# Design review: a nanobody against coatomer subunit zeta

The site on coatomer subunit zeta from flowering plants (Mesangiospermae) posed a problem of mixed chemistry. Its strands carried mostly nonpolar side chains, with charged and polar groups among them and in the adjoining loops. A binder had to cover the greasy surface without stripping water from polar groups that it could not pair.

Target sequence, possibly one domain of the protein: MLLAVLFANSEGNILVERFNGVPAEERLHWRSFLVKLGSENLKGVKNEELLVACHKSVYIVYTKLGDVSIYVVGKDEYDELSCK

Starting nanobody (VHH): QVQLVETGGGLVQPGGSLRLSCTASGYTDDDYTDNWVRQAPGKGLEWLSGIFSEDGTTYYVDSVKGRFTISRDNAKNTLYLQMNSLQPDDTAVYFCARMVFDSDDGVRAYWGQGTQVTVSS

A model of the two together, with the target as the first chain:
């Protein structure tokens, strides 16, 4: 189940954000967290190379599409398996 | 598997309009975004616009807002970019890209081969 899709530019500004079932008060945390995660790990990564992280029983898949970073946050029906 | 083919590029004068098409072959049953990305001569890839398959929500980079319109025809599995008020700095190869969000495997990208747009007097 997708909880969020975010696209951010190289300056960390959010261009696209889509939240599904995420309370408004939590969204600032997700924006900051994801941008930081990408800034630390996507340097030098080629387009279409995927990185995966787990955070509080959700998976985060992130990559580059041109000059933007894309973050997909999901929770599958078998949360414990998706985070291993 | 999805293959994407862009068409509709060409030579246009400043202030002119073009409509790009991107036809997908193959079926995608997961959620996805379709996106337009361009590469100007000697430059990197620049994301321009995207549209969500689920509800058709559209997004644009500020530099093209109000001039470019992204749309889809689901029956034809075709993505469009209507480009108006074109200027010389819009000259680029334009690519479509489909980003598929698979709940098990994360994200998968499919790219077209690009279509050249040249804006020159």
């Amino acid at each position: 189940m997708l909880l969020a899709v975010l696209f951010a530019n190289s300056e960390g500004n959010i261009l696209v954000e889509r939240f599904n079932g995420v309370p408004a008060e939590e969204r600032l945390h997700w924006r900051s967290f994801l941008v930081k995660l990408g800034s630390e790990n996507l340097k030098g990564v080629k387009n279409e190379e995927l990185l995966v992280a787990c955070h509080k029983s959700v998976y985060i898949v992130y990559t580059k599409l041109g000059d933007v970073s894309i973050y997909v946050v999901g929770k599958d029906e078998y949360d414990e398996l998706s985070c291993k | 598997q999805v293959q994407l083919v862009e068409t509709g590029g060409g030579l246009v004068q400043p202030g002119g309009s073009l409509r790009l098409s991107c036809t997908a072959s193959g079926y995608t049953d997961d959620d996805y975004t379709d996106n337009w990305v361009r590469q100007a001569p000697g430059k990197g890839l620049e994301w321009l616009s995207g549209i969500f398959s689920e509800d058709g929500t559209t997004y644009y980079v500020d530099s093209v807002k109000g001039r470019f319109t992204i749309s889809r025809d689901n029956a034809k599995n075709t993505l469009y970019l209507q480009m108006n008020s074109l200027q010389p700095d819009d000259t680029a190869v334009y690519f479509c890209a489909r980003m598929v969000f698979d709940s098990d495997d994360g994200v998968r990208a499919y790219w077209g081969q690009g279509t050249q747009v040249t804006v020159s007097s």

All structures and binding outcomes here were computed, and none was measured. Numbering runs sequentially along each chain and follows no antibody scheme.

In the starting model, binder framework residues L45, W47 and W111 met the target around its L65 to V68 stretch, as did N35 of CDR1. In CDR2, F52 and Y59 lay against target V16, and D55 formed a salt bridge with target R18. In CDR3, M99, F101 and V107 covered nonpolar strand residues. Each variant was made from, and compared with, the best design up to that point, called the working design.

## F101W

With F101W in place, the target was predicted to be engaged about as well as by the starting design. In CDR3, phenylalanine had rested on target L2, V5 and V72, and tryptophan covered the same residues, while binder W47 added a contact with target L65. The larger ring apparently fitted but found nothing more to bury, and F101 stayed.

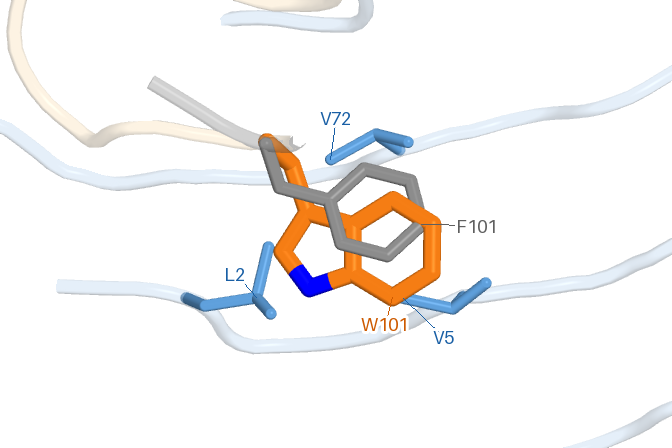
F101W beside target L2, V5 and V72, with the old side chain in gray, the new one in orange and target residues in blue. These views use one predicted model apiece and draw its polar contacts as dashes; the text goes by what most predictions agree on, which may be fewer bonds.

## Y59V

The Y59V variant's modelled grip on the target was about as tight as before. The CDR2 tyrosine had lain against target V16 and hydrogen-bonded to the backbone of E17. Valine gave up that bond but touched both L15 and V16. Elsewhere, binder W47 exchanged target V16 for L65, and binder F101 lost target L2. The gains and losses may have cancelled, and tyrosine was retained.

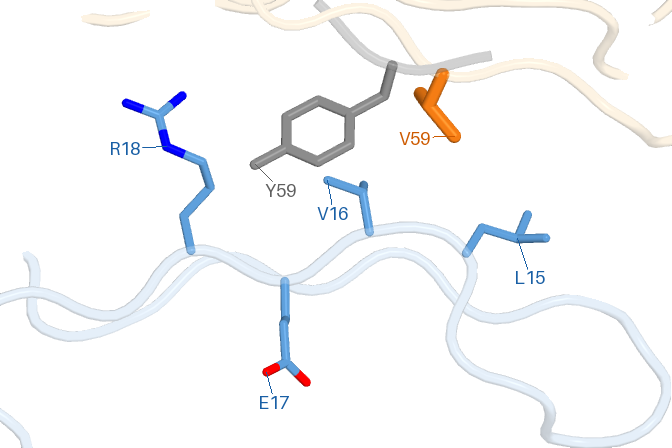
Y59V with target L15, V16, E17 and R18.

## F52N

Predicted binding after F52N was far weaker. The CDR2 phenylalanine had spanned target V5, V16 and R18, whereas the asparagine variant could not be placed reliably on the target, leaving no new contacts to read. A small polar amide was probably a poor replacement for a ring that covered valines and lay along an arginine. The substitution was dropped.

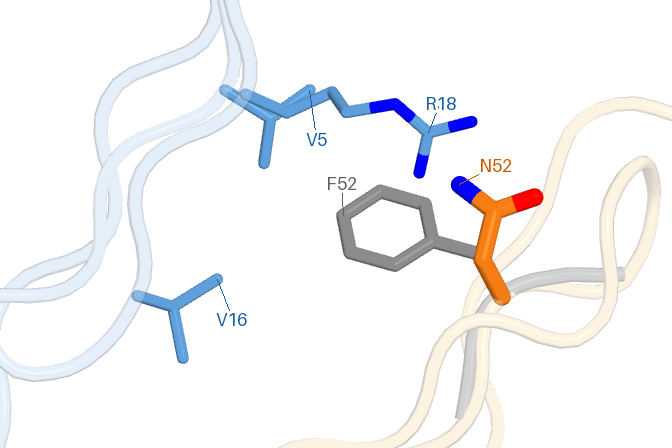
F52N laid onto the earlier design's pose, with target V5, V16 and R18.

## F101M

When F101M was applied, the computed strength of binding persisted essentially unchanged. Methionine kept the contacts with target V5 and V72 but did not reach L2. This suggested that a flexible nonpolar chain could do the ring's job and that the L2 contact was dispensable. The working design kept phenylalanine.

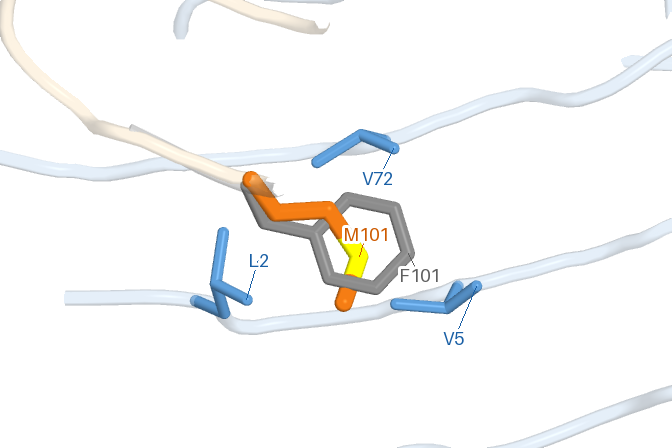
F101M with target L2, V5 and V72.

## F101N

Benchmarked against the working design, the F101N variant ranked lower for predicted binding. Asparagine lost the packing against target V5 and V72 and only grazed L2 and the target's own Y59. Since tryptophan and methionine had both been tolerated, the likely requirement was enough nonpolar bulk to cover those valines. Asparagine was not adopted.

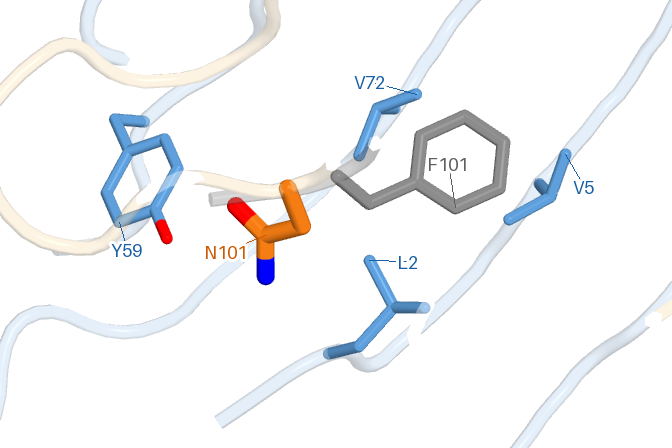
F101N with target L2, V5, Y59 and V72.

## M99I

The M99I variant was predicted to keep roughly the affinity of the working design. At this CDR3 position, isoleucine met target L65 and I70 just as methionine had, although binder F101 slipped off target L2. One nonpolar side chain seemed to stand in for another over the same surface, and M99 remained.

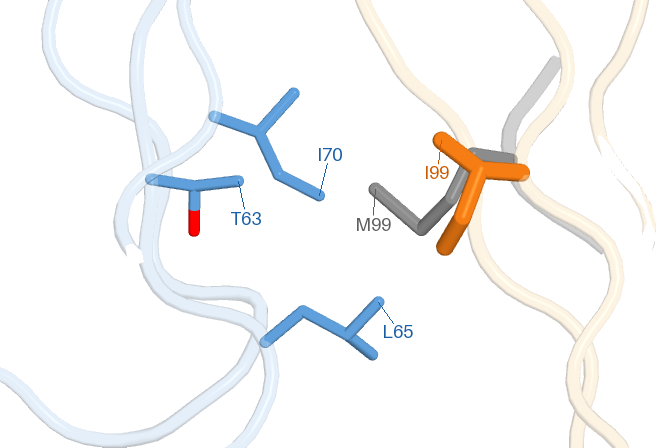
M99I with target T63, L65 and I70.

## S103K

With S103K in place, the target was engaged in the model about as well as before. The CDR3 serine had only brushed target M1 and Y59, and lysine made similarly faint contact with target Y59 alone. The added charge presumably stayed in solvent at the edge of the interface, and it was not carried forward.

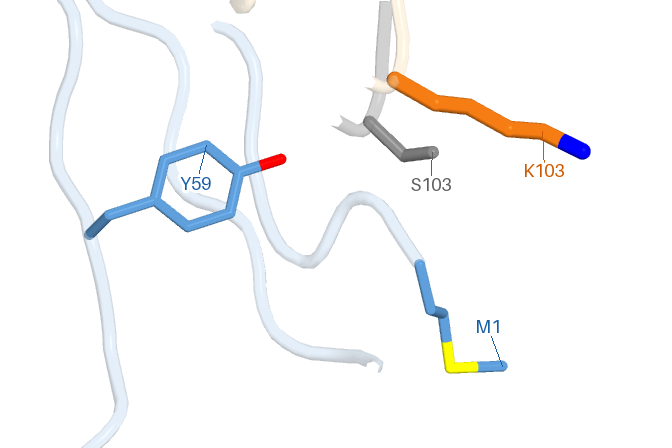
S103K with target M1 and Y59.

## T57E

The T57E variant's predicted grip on the target was tighter than before. Threonine in CDR2 had scarcely reached target R18, whereas glutamate formed a salt bridge with it. The longer, negatively charged side chain probably helped by complementing an arginine that binder D55 already approached. T57E became part of the working design.

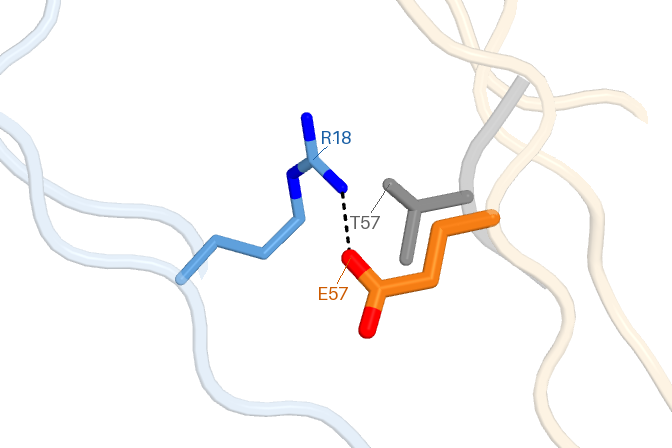
T57E with target R18.

## Y59M

Computed binding after Y59M was weaker. In the new working design, binder Y59 still lay on target V16 but no longer showed its hydrogen bond to E17. Methionine kept V16 and added target F7, while binder V107 lost target V61. That loss, or the flexibility of methionine, may have outweighed the new contact, though the contacts did not settle the cause. Tyrosine stayed.

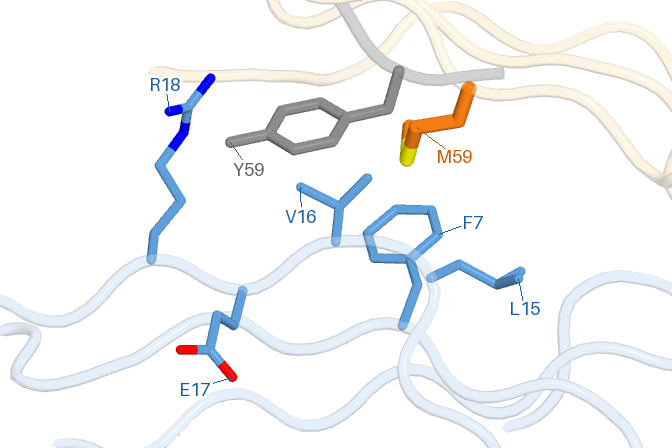
Y59M with target F7, L15, V16, E17 and R18.

## E57Y

When E57Y was applied, the hold on the target was expected to weaken. The salt bridge to target R18 gave way to a glancing contact, and binder F101 lost target L2. Both threonine and tyrosine had now fared worse than glutamate, which pointed to charge as the useful property at this position. E57 was kept.

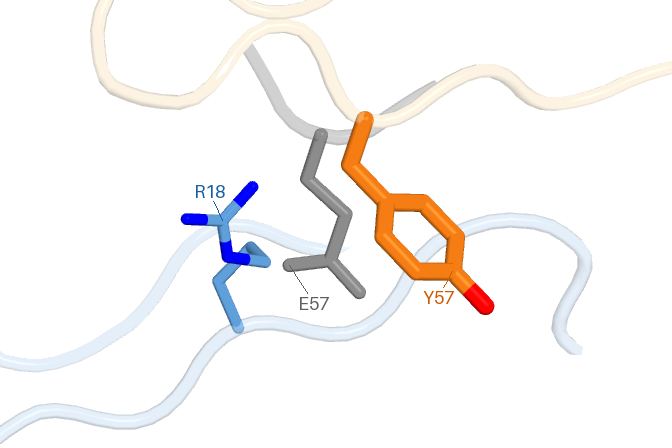
E57Y with target R18.

## Y59D

Set against the working design, the Y59D variant ranked lower for modelled binding. Aspartate touched target V16 as tyrosine had, so the contacts alone did not explain the decline. One plausible cost was the partial burial of a carboxylate against valine, with no salt bridge in return. The substitution was discarded.

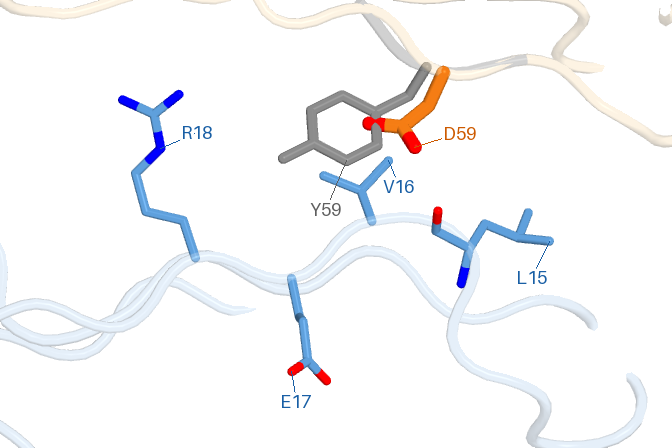
Y59D with target L15, V16, E17 and R18.

## A109L

The A109L variant was predicted to gain affinity for the target. Alanine in CDR3 had sat against target E48, and leucine instead reached target L65, which binder M99 ceased to touch. Pairing leucine with leucine probably buried more nonpolar surface than a methyl group beside glutamate could. A109L joined T57E in the working design.

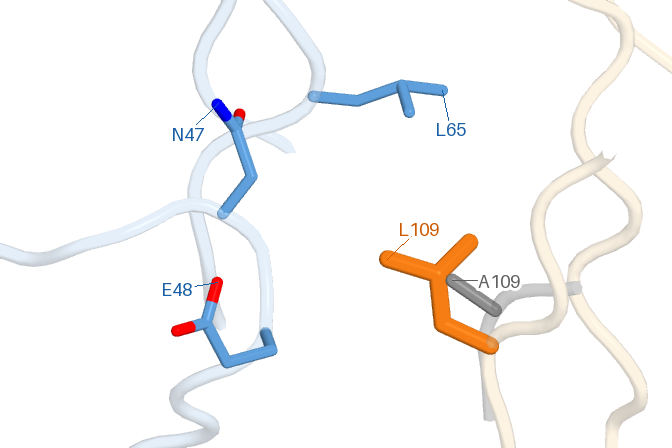
A109L with target N47, E48 and L65.

## N35R

With N35R in place, the target was predicted to be engaged far worse than by the working design. The CDR1 asparagine had been tucked against target L65, and the arginine variant yielded no dependable model of the complex. A long, charged side chain likely found neither room nor a partner in this nonpolar part of the interface. N35 was retained.

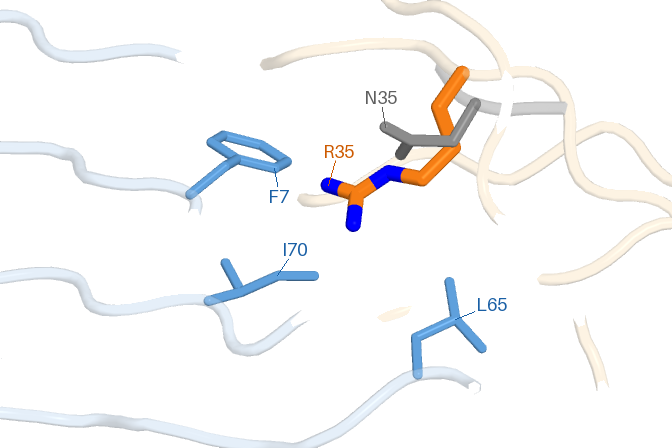
N35R with target F7, L65 and I70.

## T33M

The T33M variant's computed grip was neither appreciably tighter nor looser than before. Threonine in CDR1 had only skimmed target F7. Methionine settled against F7 and V16, and binder M99 also reached F7, but binder N35 and L109 both lost target L65. Packing appeared to have been redistributed with no net benefit, so T33 stayed.

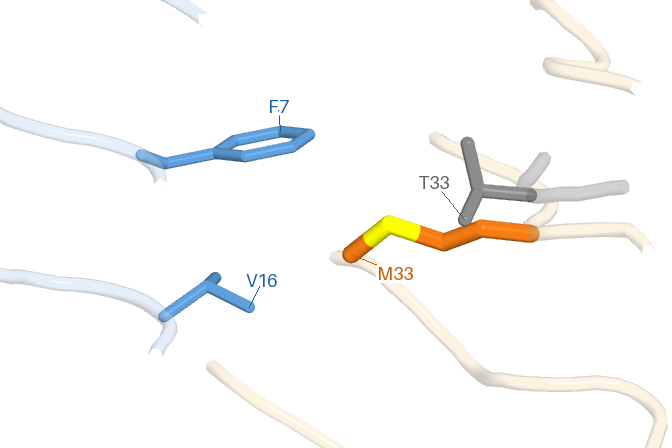
T33M with target F7 and V16.

## D55E

Binding after D55E was weaker in the prediction. Either acid at this CDR2 position formed a salt bridge with target R18, and the variant even restored the hydrogen bond from binder Y59 to the backbone of target E17. The contacts therefore did not account for the result, although the extra methylene may have made the bridge harder to hold in place. D55 was kept.

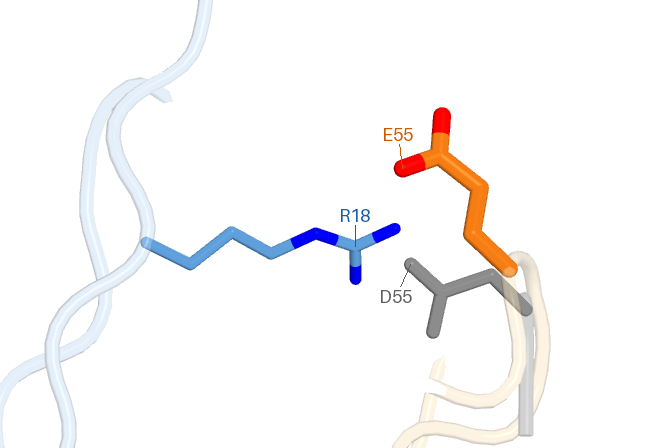
D55E with target R18.

## Y59W

When Y59W was applied, binding was expected to weaken greatly. Binder Y59 by then lay against target V16 and R18, whereas tryptophan touched F7, L15 and V16 and left R18. The bulky indole may have disturbed the arrangement around the arginine. As with methionine, reaching target F7 from this position brought no benefit, and tyrosine remained.

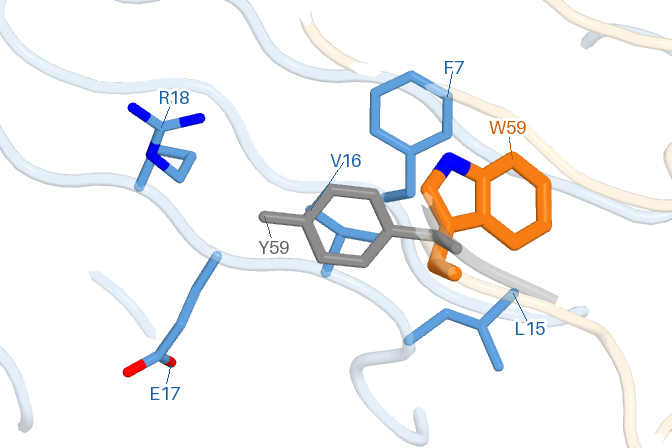
Y59W with target F7, L15, V16, E17 and R18.

## M99L

Compared with the working design, the M99L variant ranked higher for predicted binding. Methionine had been left touching only target I70, while leucine lay against both I70 and V72. Its branched end probably fitted this nonpolar surface more closely. Isoleucine had neither reached V72 nor helped, but it had been tried before T57E and A109L, so the isomers were not compared directly. M99L was carried forward.

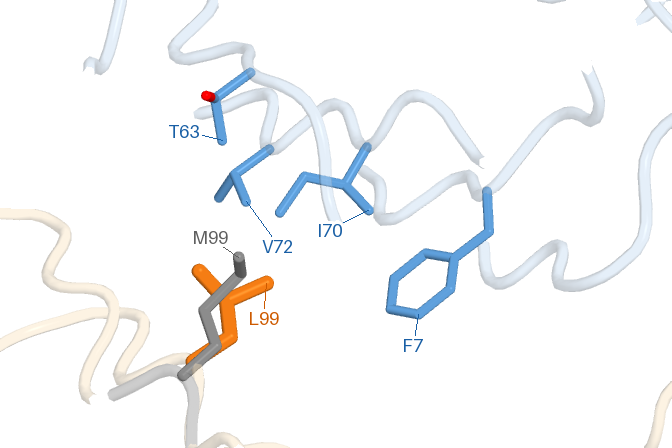
M99L with target F7, T63, I70 and V72.

## T57E/M99L/A109L

The best design overall was T57E/M99L/A109L. It ranked far above the start for predicted binding, and its interface was modelled with confidence.

Final sequence: QVQLVETGGGLVQPGGSLRLSCTASGYTDDDYTDNWVRQAPGKGLEWLSGIFSEDGETYYVDSVKGRFTISRDNAKNTLYLQMNSLQPDDTAVYFCARLVFDSDDGVRLYWGQGTQVTVSS

In this model, binder E54, D55 and E57 all formed salt bridges with target R18, and binder F52 and Y59 lay against the same arginine. Binder L99, F101 and V107 converged on target V72, while binder N35, V37, W47, L109 and W111 surrounded target L65.

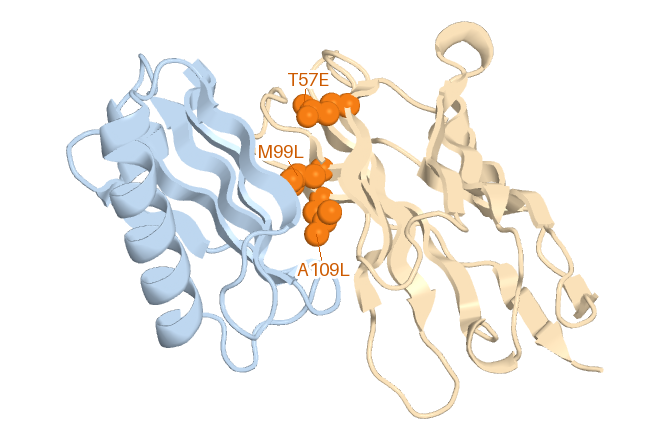
The whole final complex, with the target in pale blue, the binder in pale orange and the side chains of T57E/M99L/A109L as orange spheres.

## What this target wants from a binder

The predictions favored acidic CDR2 side chains around target R18, specifically glutamate at binder position 57 and the shorter aspartate at 55. Beside them, they favored keeping binder F52 over target V5 and V16. Nothing tried at binder position 59 improved on tyrosine. Valine matched it before T57E was present, while in later designs methionine and aspartate were worse and tryptophan was far worse.

In CDR3, the predictions favored nonpolar side chains: leucine at 99 against target I70 and V72, leucine at 109 against target L65, and phenylalanine, tryptophan or methionine at 101 over target V5 and V72. The single substitutions tried at binder positions 33 and 103 made little difference. Framework residues L45, W47 and W111 supplied packing and hydrogen bonds around target N47 and L65 to V68, but they were never varied, so their importance was inferred from contacts alone.

The predictions disfavored asparagine in place of the binder's rings at 52 and 101, loss of the acid at 57, and arginine in place of the compact N35. Overall, they favored close-fitting nonpolar side chains over the target's strands, with negative charge placed where R18 could pair with it.